Client: What is the target, and where does the antibody meet it?

Consultant: It is a DUF3874 domain-containing protein from Bacteroidaceae. The site is a hydrophobic patch on its helices, bordered by acidic side chains and loops. All structures and outcomes here are computed, so they are plausible but unconfirmed by measurement.

Client: The target sequence is: MEEGVEFEVLVLQQYCEQWLPAKEVTDYTVFKTSQQIQDELSEMVDISINDITFNLLKIGFKIAINPEGKPAWMMQRR

The starting antibody Fv is: VH: QVQLQESGPGLVKPSQTLSLTCSFSGFSLSTSGYGVGWIRQPSGKGLEWLAHIFSLDKTFYNPSLKSRLTISKDTSKNQVSLKITSVTAADTAVYFCARLRKKTRPFDSWGQGTLVTVSS VL: DIQMTQSTSSLSASVGDRVTITCRASQSVSKALNWYQQKPGKAVKLLIYWISNLYSGVPSRFSGSGSGTDYTLTISSLQQEDFATYFCQQIRYVPMTFGQGTKLEIK

Predicted complex (target, then binder):
């Protein structure tokens, strides 16, 4: 039997359920940096930038340069 | 001054839906760093975490029971409800509601529990 | 699922004794370990959270320690009101799981 998921990862997975990975920039693209995601989740959990990065890549999210010139995840609201 | 109280049907027939309500005072789910969860204890057995809910409808379920559980809140009434569908004798237990803090997640205030018996 | 094992189900002791209750996790729970007290007909009480943090209002005779898979609750001088059942709980992994309990009885 597989071990249970860490609670912090479960919280990130639930956050990600409200988003679709975007393959390219469109009018519907929402940019989120890993720091923004960490900040949004910080009320519930302390999750590292590395864990956010690892799990978002695993789900299929991709990074692009946002309008402010920073690397950010490309997302679209479900 | 934190108080939680469970209410439930006492007796439920197999295959029916068990509905439980937790009424609480001394804190609020709308603006506090707290959530409310449900834990059960079958007779002579240990404690089993069922589900908990935070503000903004962030819900968490025990994976082994997730298909049968629904947790919900009514913030204006300071109430949290749990429904368990398709009950069997294995669902006979004392049901507790308890408050938990968001980040650290201890259950720091509990109700006294309510017995639910599933019997024909 | 993480199994939490309290190897002693029942323990007899006298008022004034030092009592140690143990809890073993099937894998490391990285400090996310709580202790609770349950008495018949009463609400369950949180004693200690995250291994060793004493919850507000809990007497200082209660303490917790441990690391990795092995954790203990210690009562330094047992009082009449301490006869109860004690549970550990891990909250690192989903589902959050409890030990089966250790009942502390009057000798």
């Amino acid at each position: 039997m597989e071990e249970g998921v860490e609670f912090e990862v479960l919280v990130l997975q639930q956050y990600c359920e409200q988003w679709l990975p975007a393959k390219e920039v469109t009018d519907y693209t929402v940019f989120k940096t890993s720091q923004q995601i960490q900040d949004e989740l910080s009320e519930m959990v302390d999750i590292s930038i590395n864990d956010i990065t690892f799990n978002l890549l695993k789900i299929g999210f991709k990074i692009a340069i946002n309008p402010e010139g920073k690397p950010a995840w490309m997302m679209q609201r479900r | 001054q934190v108080q939680l109280q469970e209410s439930g049907p006492g007796l439920v027939k197999p295959s029916q839906t068990l509905s439980l309500t937790c009424s609480f005072s001394g804190f609020s789910l709308s603006t506090s760093g707290y959530g409310v969860g449900w834990i059960r204890q079958p007779s002579g057995k240990g404690l089993e975490w069922l589900a908990h809910i935070f503000s903004l409808d962030k819900t968490f379920y025990n994976p082994s029971l997730k298909s049968r559980l629904t947790i919900s809140k009514d913030t204006s009434k300071n109430q949290v409800s749990l429904k368990i569908t398709s009950v069997t004798a294995a669902d006979t237990a004392v049901y507790f509601c308890a408050r938990l803090r968001k980040k650290t997640r201890p259950f720091d205030s509990w109700g006294q529990g309510t017995l639910v018996t599933v019997s024909s | 699922d993480i199994q939490m094992t309290q190897s002693t189900s029942s323990l007899s002791a006298s008022v004034g004794d030092r009592v140690t209750i143990t809890c073993r996790a099937s894998q490391s729970v990285s400090k996310a370990l709580n202790w609770y007290q349950q008495k018949p007909g009463k609400a369950v009480k949180l004693l200690i959270y995250w291994i060793s943090n004493l919850y507000s209002g809990v007497p200082s005779r209660f303490s917790g320690s441990g690391s990795g898979t092995d954790y203990t609750l210690t009562i330094s001088s047992l009082q009449q009101e301490d006869f109860a059942t004690y549970f550990c709980q891990q909250i690192r992994y989903v589902p959050m799981t409890f030990g089966q309990g250790t009942k502390l009885e009057i000798k």

How do they fit together?

Consultant: H: marks the heavy chain and L: the light; target residues have no prefix. Numbering is sequential along each chain, not an antibody scheme. H:H52, H:F60, H:R105 and L:V94 surround F7. Around them, H:K102 forms a salt bridge with E43, H:K103 with D46, H:R105 with E8, and L:R92 with E6 and E8. Each step modifies the baseline, the best design so far.

Client: The first step is H:K103R+H:R105Y, in CDR-H3. Besides their salt bridges, the lysine lies along S42, E43 and M44, hydrogen-bonding to the S42 backbone, and the arginine rests against F7.

Consultant: It comes out behind in the prediction. The variant has no reliable placement, so contacts cannot explain the loss.

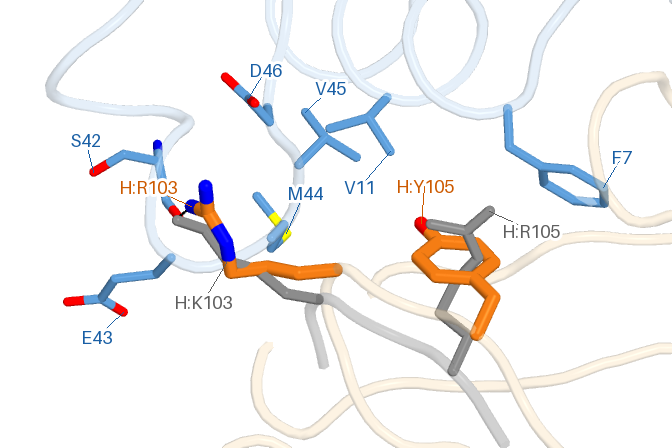
H:K103R+H:R105Y near F7, S42 and D46, with old side chains gray, new ones orange and target residues blue. Throughout, dashed lines are the polar contacts of just the one model drawn; a bond that most other predictions lack is treated as absent in the text.

Client: What about H:F60Y+L:V94T? H:F60 in CDR-H2 covers F7, L10, V11 and Q14. L:V94 in CDR-L3 touches F7 and L10 and pairs its backbone with that of V5.

Consultant: Predicted binding is reduced, and the arrangement is uncertain. Both mutations bring hydroxyls to a hydrophobic surface, where burying them may be costly.

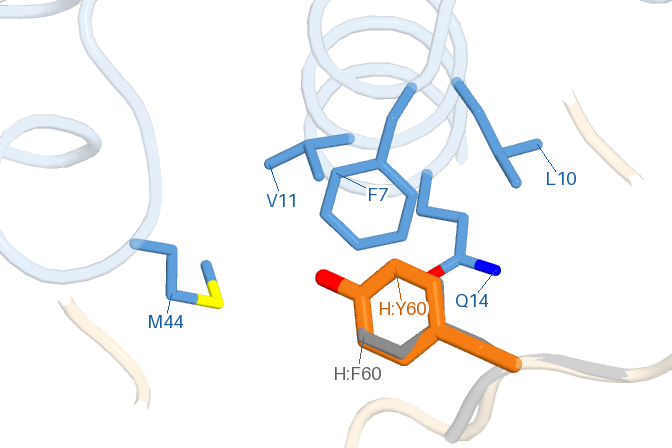
H:F60Y laid onto the earlier design's pose, beside F7, L10, V11 and Q14.

Client: And H:R105W alone, replacing the arginine that meets F7 and E8?

Consultant: Predicted binding is essentially unchanged, so the baseline stays. Tryptophan contacts F7, V11, M44 and V45 and hydrogen-bonds to the M44 backbone, while H:W49 and L:M96 reach F7. That packing may offset losing the E8 salt bridge and the bond from H:K103 to S42.

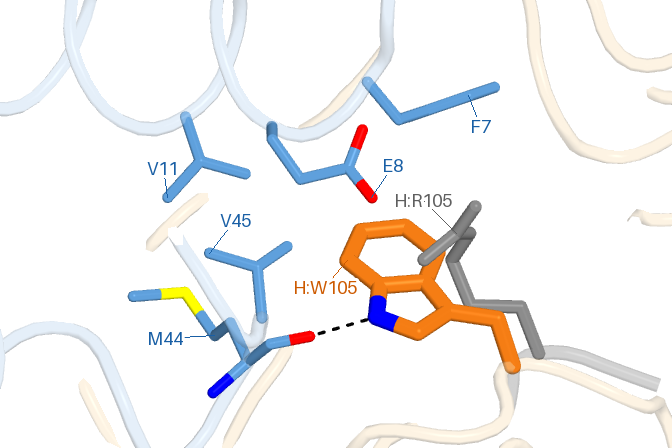
H:R105W among F7, E8, V11, M44 and V45.

Client: H:K103R+H:R105M changes the residues paired with D46 and E8. How does it fare?

Consultant: It is predicted to bind worse, with no dependable geometry. Methionine may give up the charge pair without tryptophan's compensating contacts, though H:K103R could also be responsible.

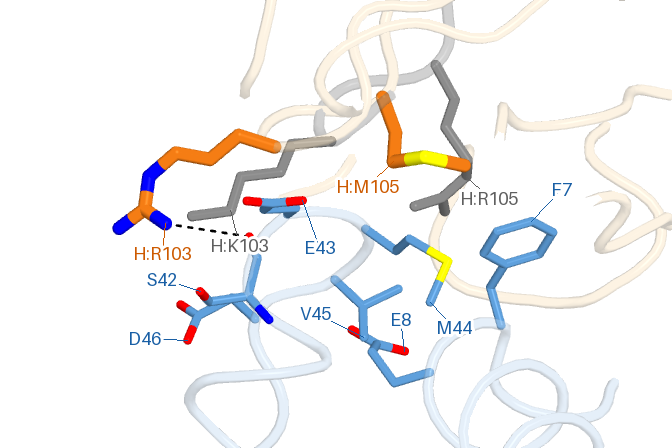
H:K103R+H:R105M with F7, E8, S42 and D46.

Client: What of H:K103N+H:R105L, at those same salt bridges?

Consultant: The modelled interaction gets weaker. The new contacts are unclear, but removing positive charges beside an acidic surface is a plausible cause.

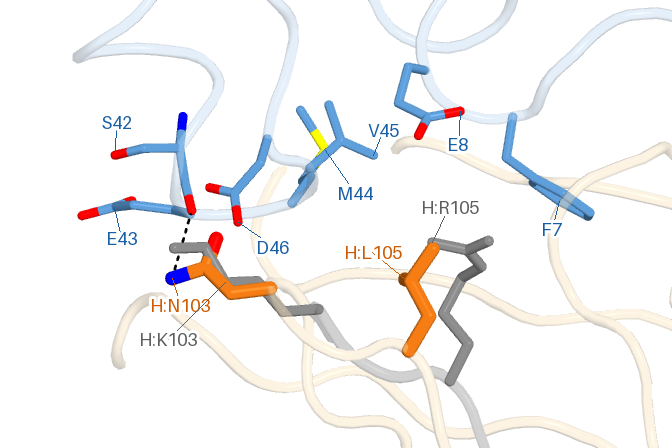
H:K103N+H:R105L with F7, E8, S42 and D46.

Client: L:Q27R replaces a CDR-L1 glutamine lying against E3. What happens?

Consultant: It comes out about level in the prediction and is not kept. The arginine only grazes E3 and G4, forming no salt bridge, so mere proximity to an acid seems insufficient.

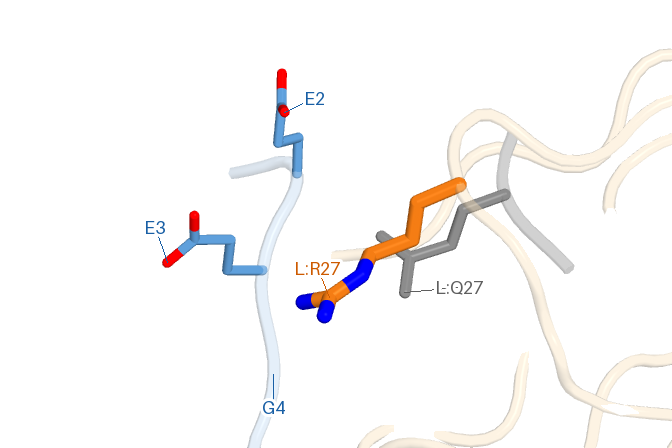
L:Q27R near E2, E3 and G4.

Client: And L:A32K, also in CDR-L1, where alanine has no consistent target contact?

Consultant: Predicted binding is improved, and this becomes the baseline. Lysine forms a salt bridge with E8, probably because its length carries a positive charge across a gap that alanine leaves open.

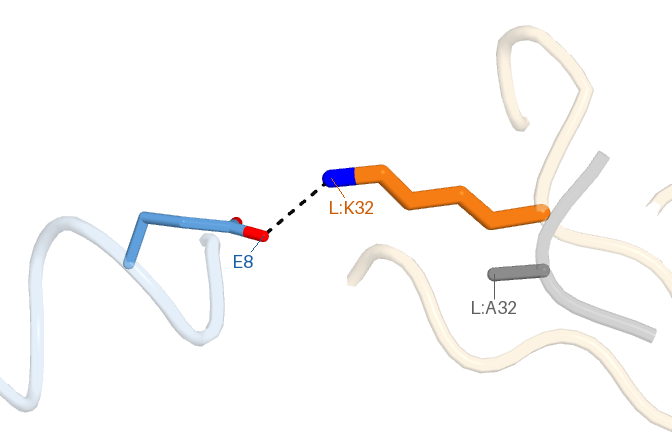
L:A32K and the target's E8.

Client: Next is H:F54Y+L:R92L. H:F54 in CDR-H2 touches M44. L:R92 in CDR-L3 now lies against E6, salt-bridges it, and shares a backbone hydrogen bond with F7.

Consultant: The pair is predicted to weaken binding. Tyrosine still meets M44, and leucine keeps the E6 contact and backbone bond, without the salt bridge. The added hydroxyl or leucine's fit beside an acid may be unfavorable; this step cannot separate them.

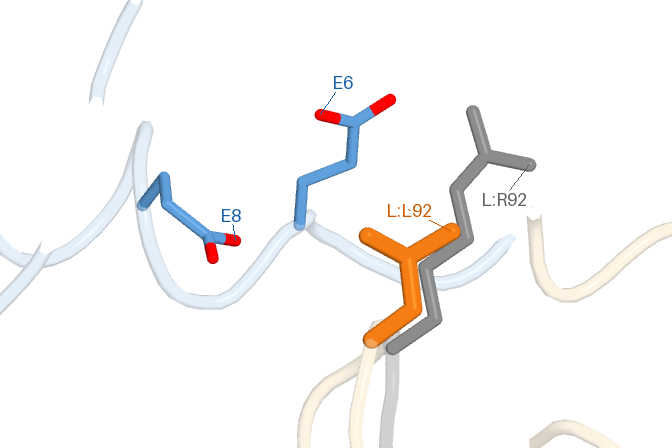
L:R92L beside E6 and E8.

Client: How about H:F60I+H:R105S? The phenylalanine spans F7, L10, V11, Q14 and now M44; the arginine meets F7 and E8.

Consultant: It comes out far behind in the prediction, without a trustworthy placement. Both side chains shrink, which probably uncovers the patch around F7, and serine cannot make the salt bridge.

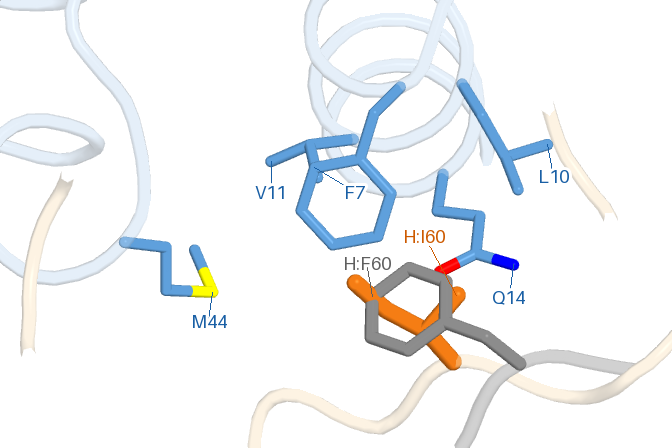
H:F60I with F7, L10, V11, Q14 and M44.

Client: What does H:L100G+H:K102R do in CDR-H3? The leucine makes no lasting target contact, and the lysine leans on M44.

Consultant: The modelled interaction gets much weaker, and no reliable contacts are available to explain it. Glycine might loosen the loop, or arginine might fit poorly.

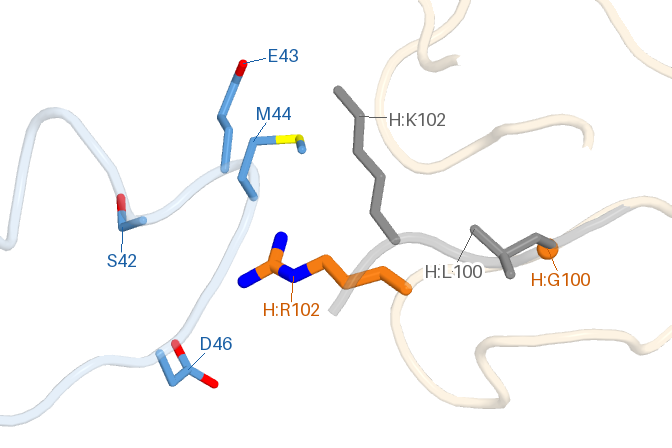
H:L100G+H:K102R laid onto the earlier design's pose, near S42, E43, M44 and D46.

Client: And L:K32R+L:Y93S? The lysine pairs with E8, while the CDR-L3 tyrosine lies along G4, V5 and E6.

Consultant: This variant is predicted to bind far worse, and its position is uncertain. Arginine preserves the charge, so losing the tyrosine's broad surface is a reasonable suspect, although altered geometry at E8 may matter too.

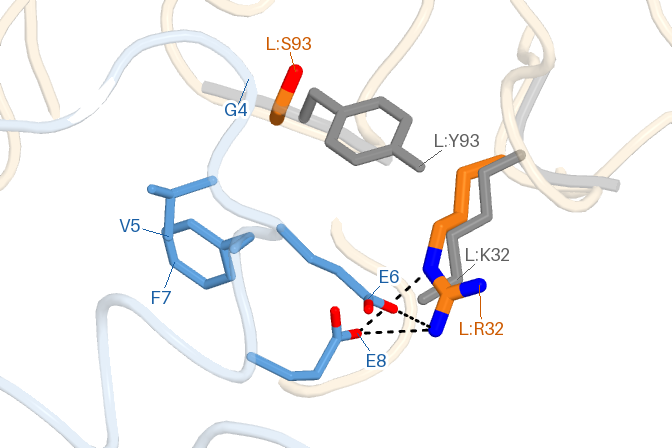
L:K32R+L:Y93S along the target from G4 to E8.

Client: Then comes L:I91V+L:R92H, in CDR-L3. The isoleucine just brushes F7; the arginine has its E6 salt bridge and F7 backbone bond.

Consultant: It comes out ahead in the prediction, and both mutations join the baseline. Valine has no persistent target contact. Histidine keeps the E6 contact and backbone bond, so the salt bridge is dispensable here. H:H52 and H:F54 gain contact with F7, suggesting that the smaller residues let the heavy chain settle closer.

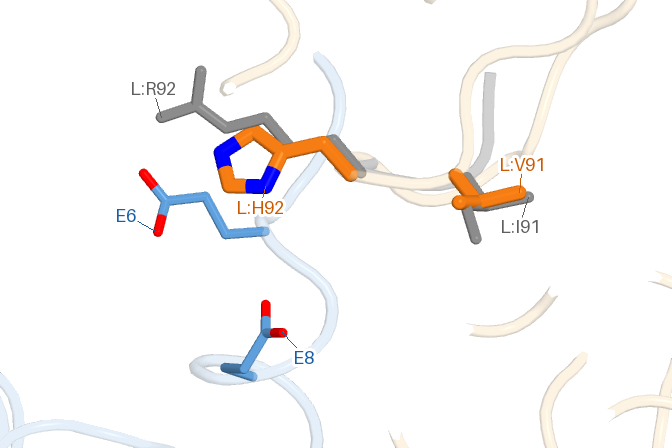
L:I91V+L:R92H near E6 and E8.

Client: What about H:R105Y by itself, where arginine still meets F7 and E8?

Consultant: Predicted binding is greatly reduced, with no clear bound arrangement. Tyrosine presumably loses the salt bridge without reproducing tryptophan's packing and hydrogen bond, so aromatic character alone seems inadequate.

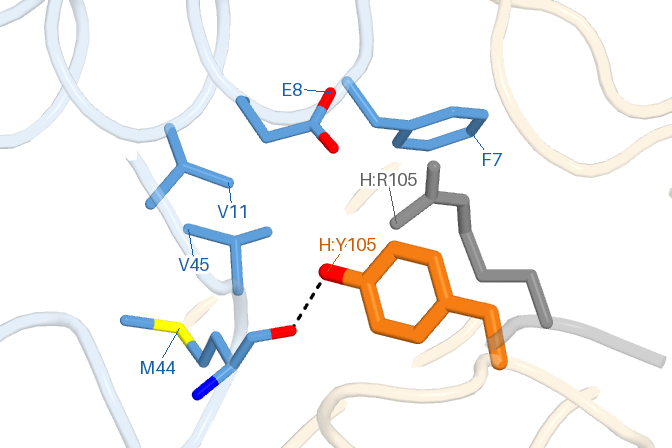
H:R105Y among F7, E8, V11, M44 and V45.

Client: And H:F54V+L:M96F? H:F54 touches F7 and M44, while L:M96 in CDR-L3 has no regular contact.

Consultant: Together they are predicted to strengthen binding, and both are carried forward. Valine retains M44, and the new phenylalanine meets F7. H:K103 gains V45, while H:K58 leaves M44. F7 may be better enclosed by a ring from the light chain, but neither mutation is isolated.

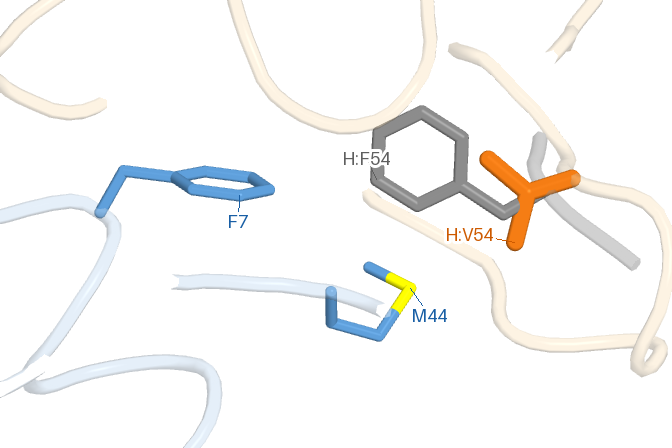
H:F54V beside F7 and M44.

Client: How does H:S32E+H:F60L fare? The CDR-H1 serine has no stable target contact; the phenylalanine covers F7, L10, V11, Q14 and M44.

Consultant: It falls far behind in the prediction. Glutamate finds no partner, and leucine retains only F7 and L10. Reduced coverage is the likely cause, perhaps compounded by adding negative charge against an acidic target.

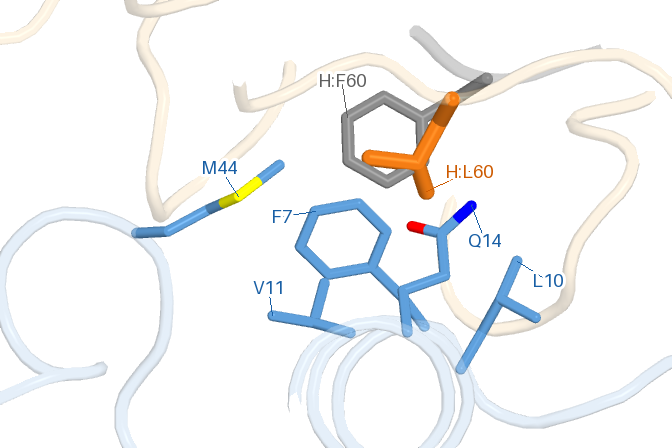
H:F60L with F7, L10, V11, Q14 and M44.

Client: H:S32H+L:Y93I changes that same serine and the tyrosine along G4, V5 and E6. What follows?

Consultant: The modelled interaction gets weaker. Histidine gains a hydrogen bond to E43, and isoleucine touches the same residues as tyrosine, so the contacts do not explain the result.

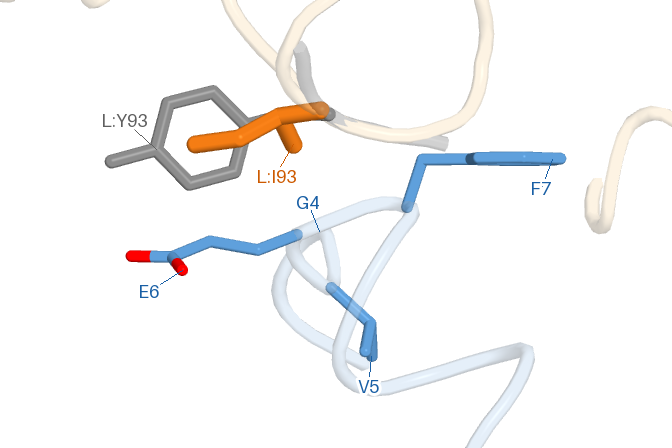
L:Y93I beside G4, V5, E6 and F7.

Client: What of H:S55I+H:K103H? The CDR-H2 serine has no sustained contact. The lysine bonds to the S42 backbone, touches M44 and V45, and salt-bridges D46.

Consultant: It is predicted to bind worse. Isoleucine gains no target contact. Histidine keeps the lysine's partners, but the D46 salt bridge becomes a hydrogen bond, suggesting that lysine's charge and reach suit this spot.

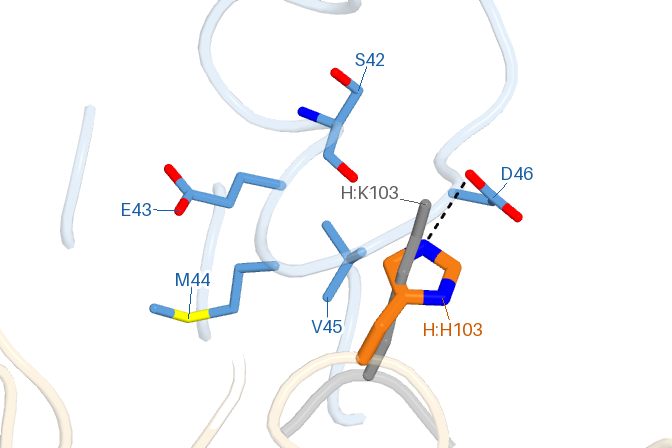
H:K103H with S42, M44, V45 and D46.

Client: And H:L56I+L:Y93A? The CDR-H2 leucine skims E43, and the tyrosine again covers G4, V5 and E6.

Consultant: Predicted binding is reduced. Isoleucine reaches M44, but alanine retains only G4, and neighboring L:V94 loses F7. A side chain this small may leave CDR-L3 poorly seated.

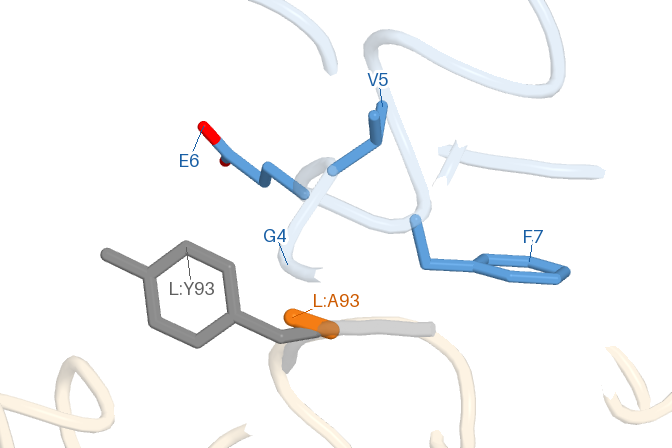
L:Y93A beside G4, V5, E6 and F7.

Client: Which design is best overall?

Consultant: The one carrying H:F54V+L:A32K+L:I91V+L:R92H+L:M96F. It is predicted to bind far better than the start, with moderate confidence in the modelled interface.

Its sequence is: VH: QVQLQESGPGLVKPSQTLSLTCSFSGFSLSTSGYGVGWIRQPSGKGLEWLAHIVSLDKTFYNPSLKSRLTISKDTSKNQVSLKITSVTAADTAVYFCARLRKKTRPFDSWGQGTLVTVSS VL: DIQMTQSTSSLSASVGDRVTITCRASQSVSKKLNWYQQKPGKAVKLLIYWISNLYSGVPSRFSGSGSGTDYTLTISSLQQEDFATYFCQQVHYVPFTFGQGTKLEIK

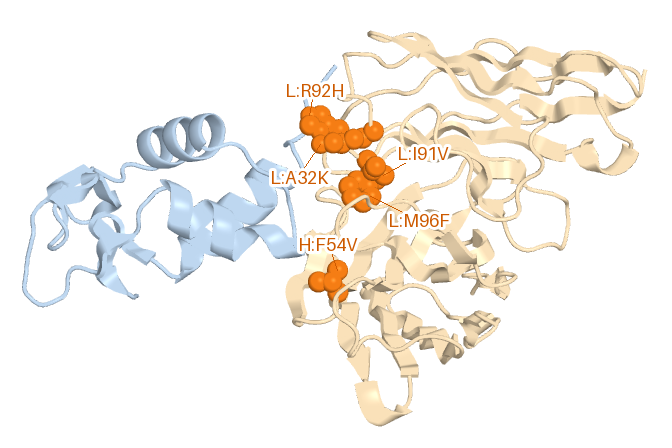
The whole final complex, with the target pale blue, the binder pale orange and side chains that differ from the start as orange spheres.

Client: What does this target want from a binder?

Consultant: The predictions favor hydrophobic cover around F7, L10, V11 and M44. H:F60 supplies a broad nonpolar ring, supported by L:V94, L:F96 and H:V54. Along the target's N-terminal stretch, they favor backbone hydrogen bonds from L:H92 and L:V94, with the ring of L:Y93 lying over G4 to E6.

Around that center, they favor positive side chains that reach a particular acid: L:K32 and H:R105 to E8, H:K102 to E43, and H:K103 to D46. Charge does not help everywhere: L:Q27R adds nothing evident, L:R92 is replaceable, and tryptophan can roughly match H:R105.

They argue against tyrosine in place of H:R105, and against replacing H:F60, H:K103 or L:Y93, though those three are only ever changed alongside another mutation, so that advice is less certain.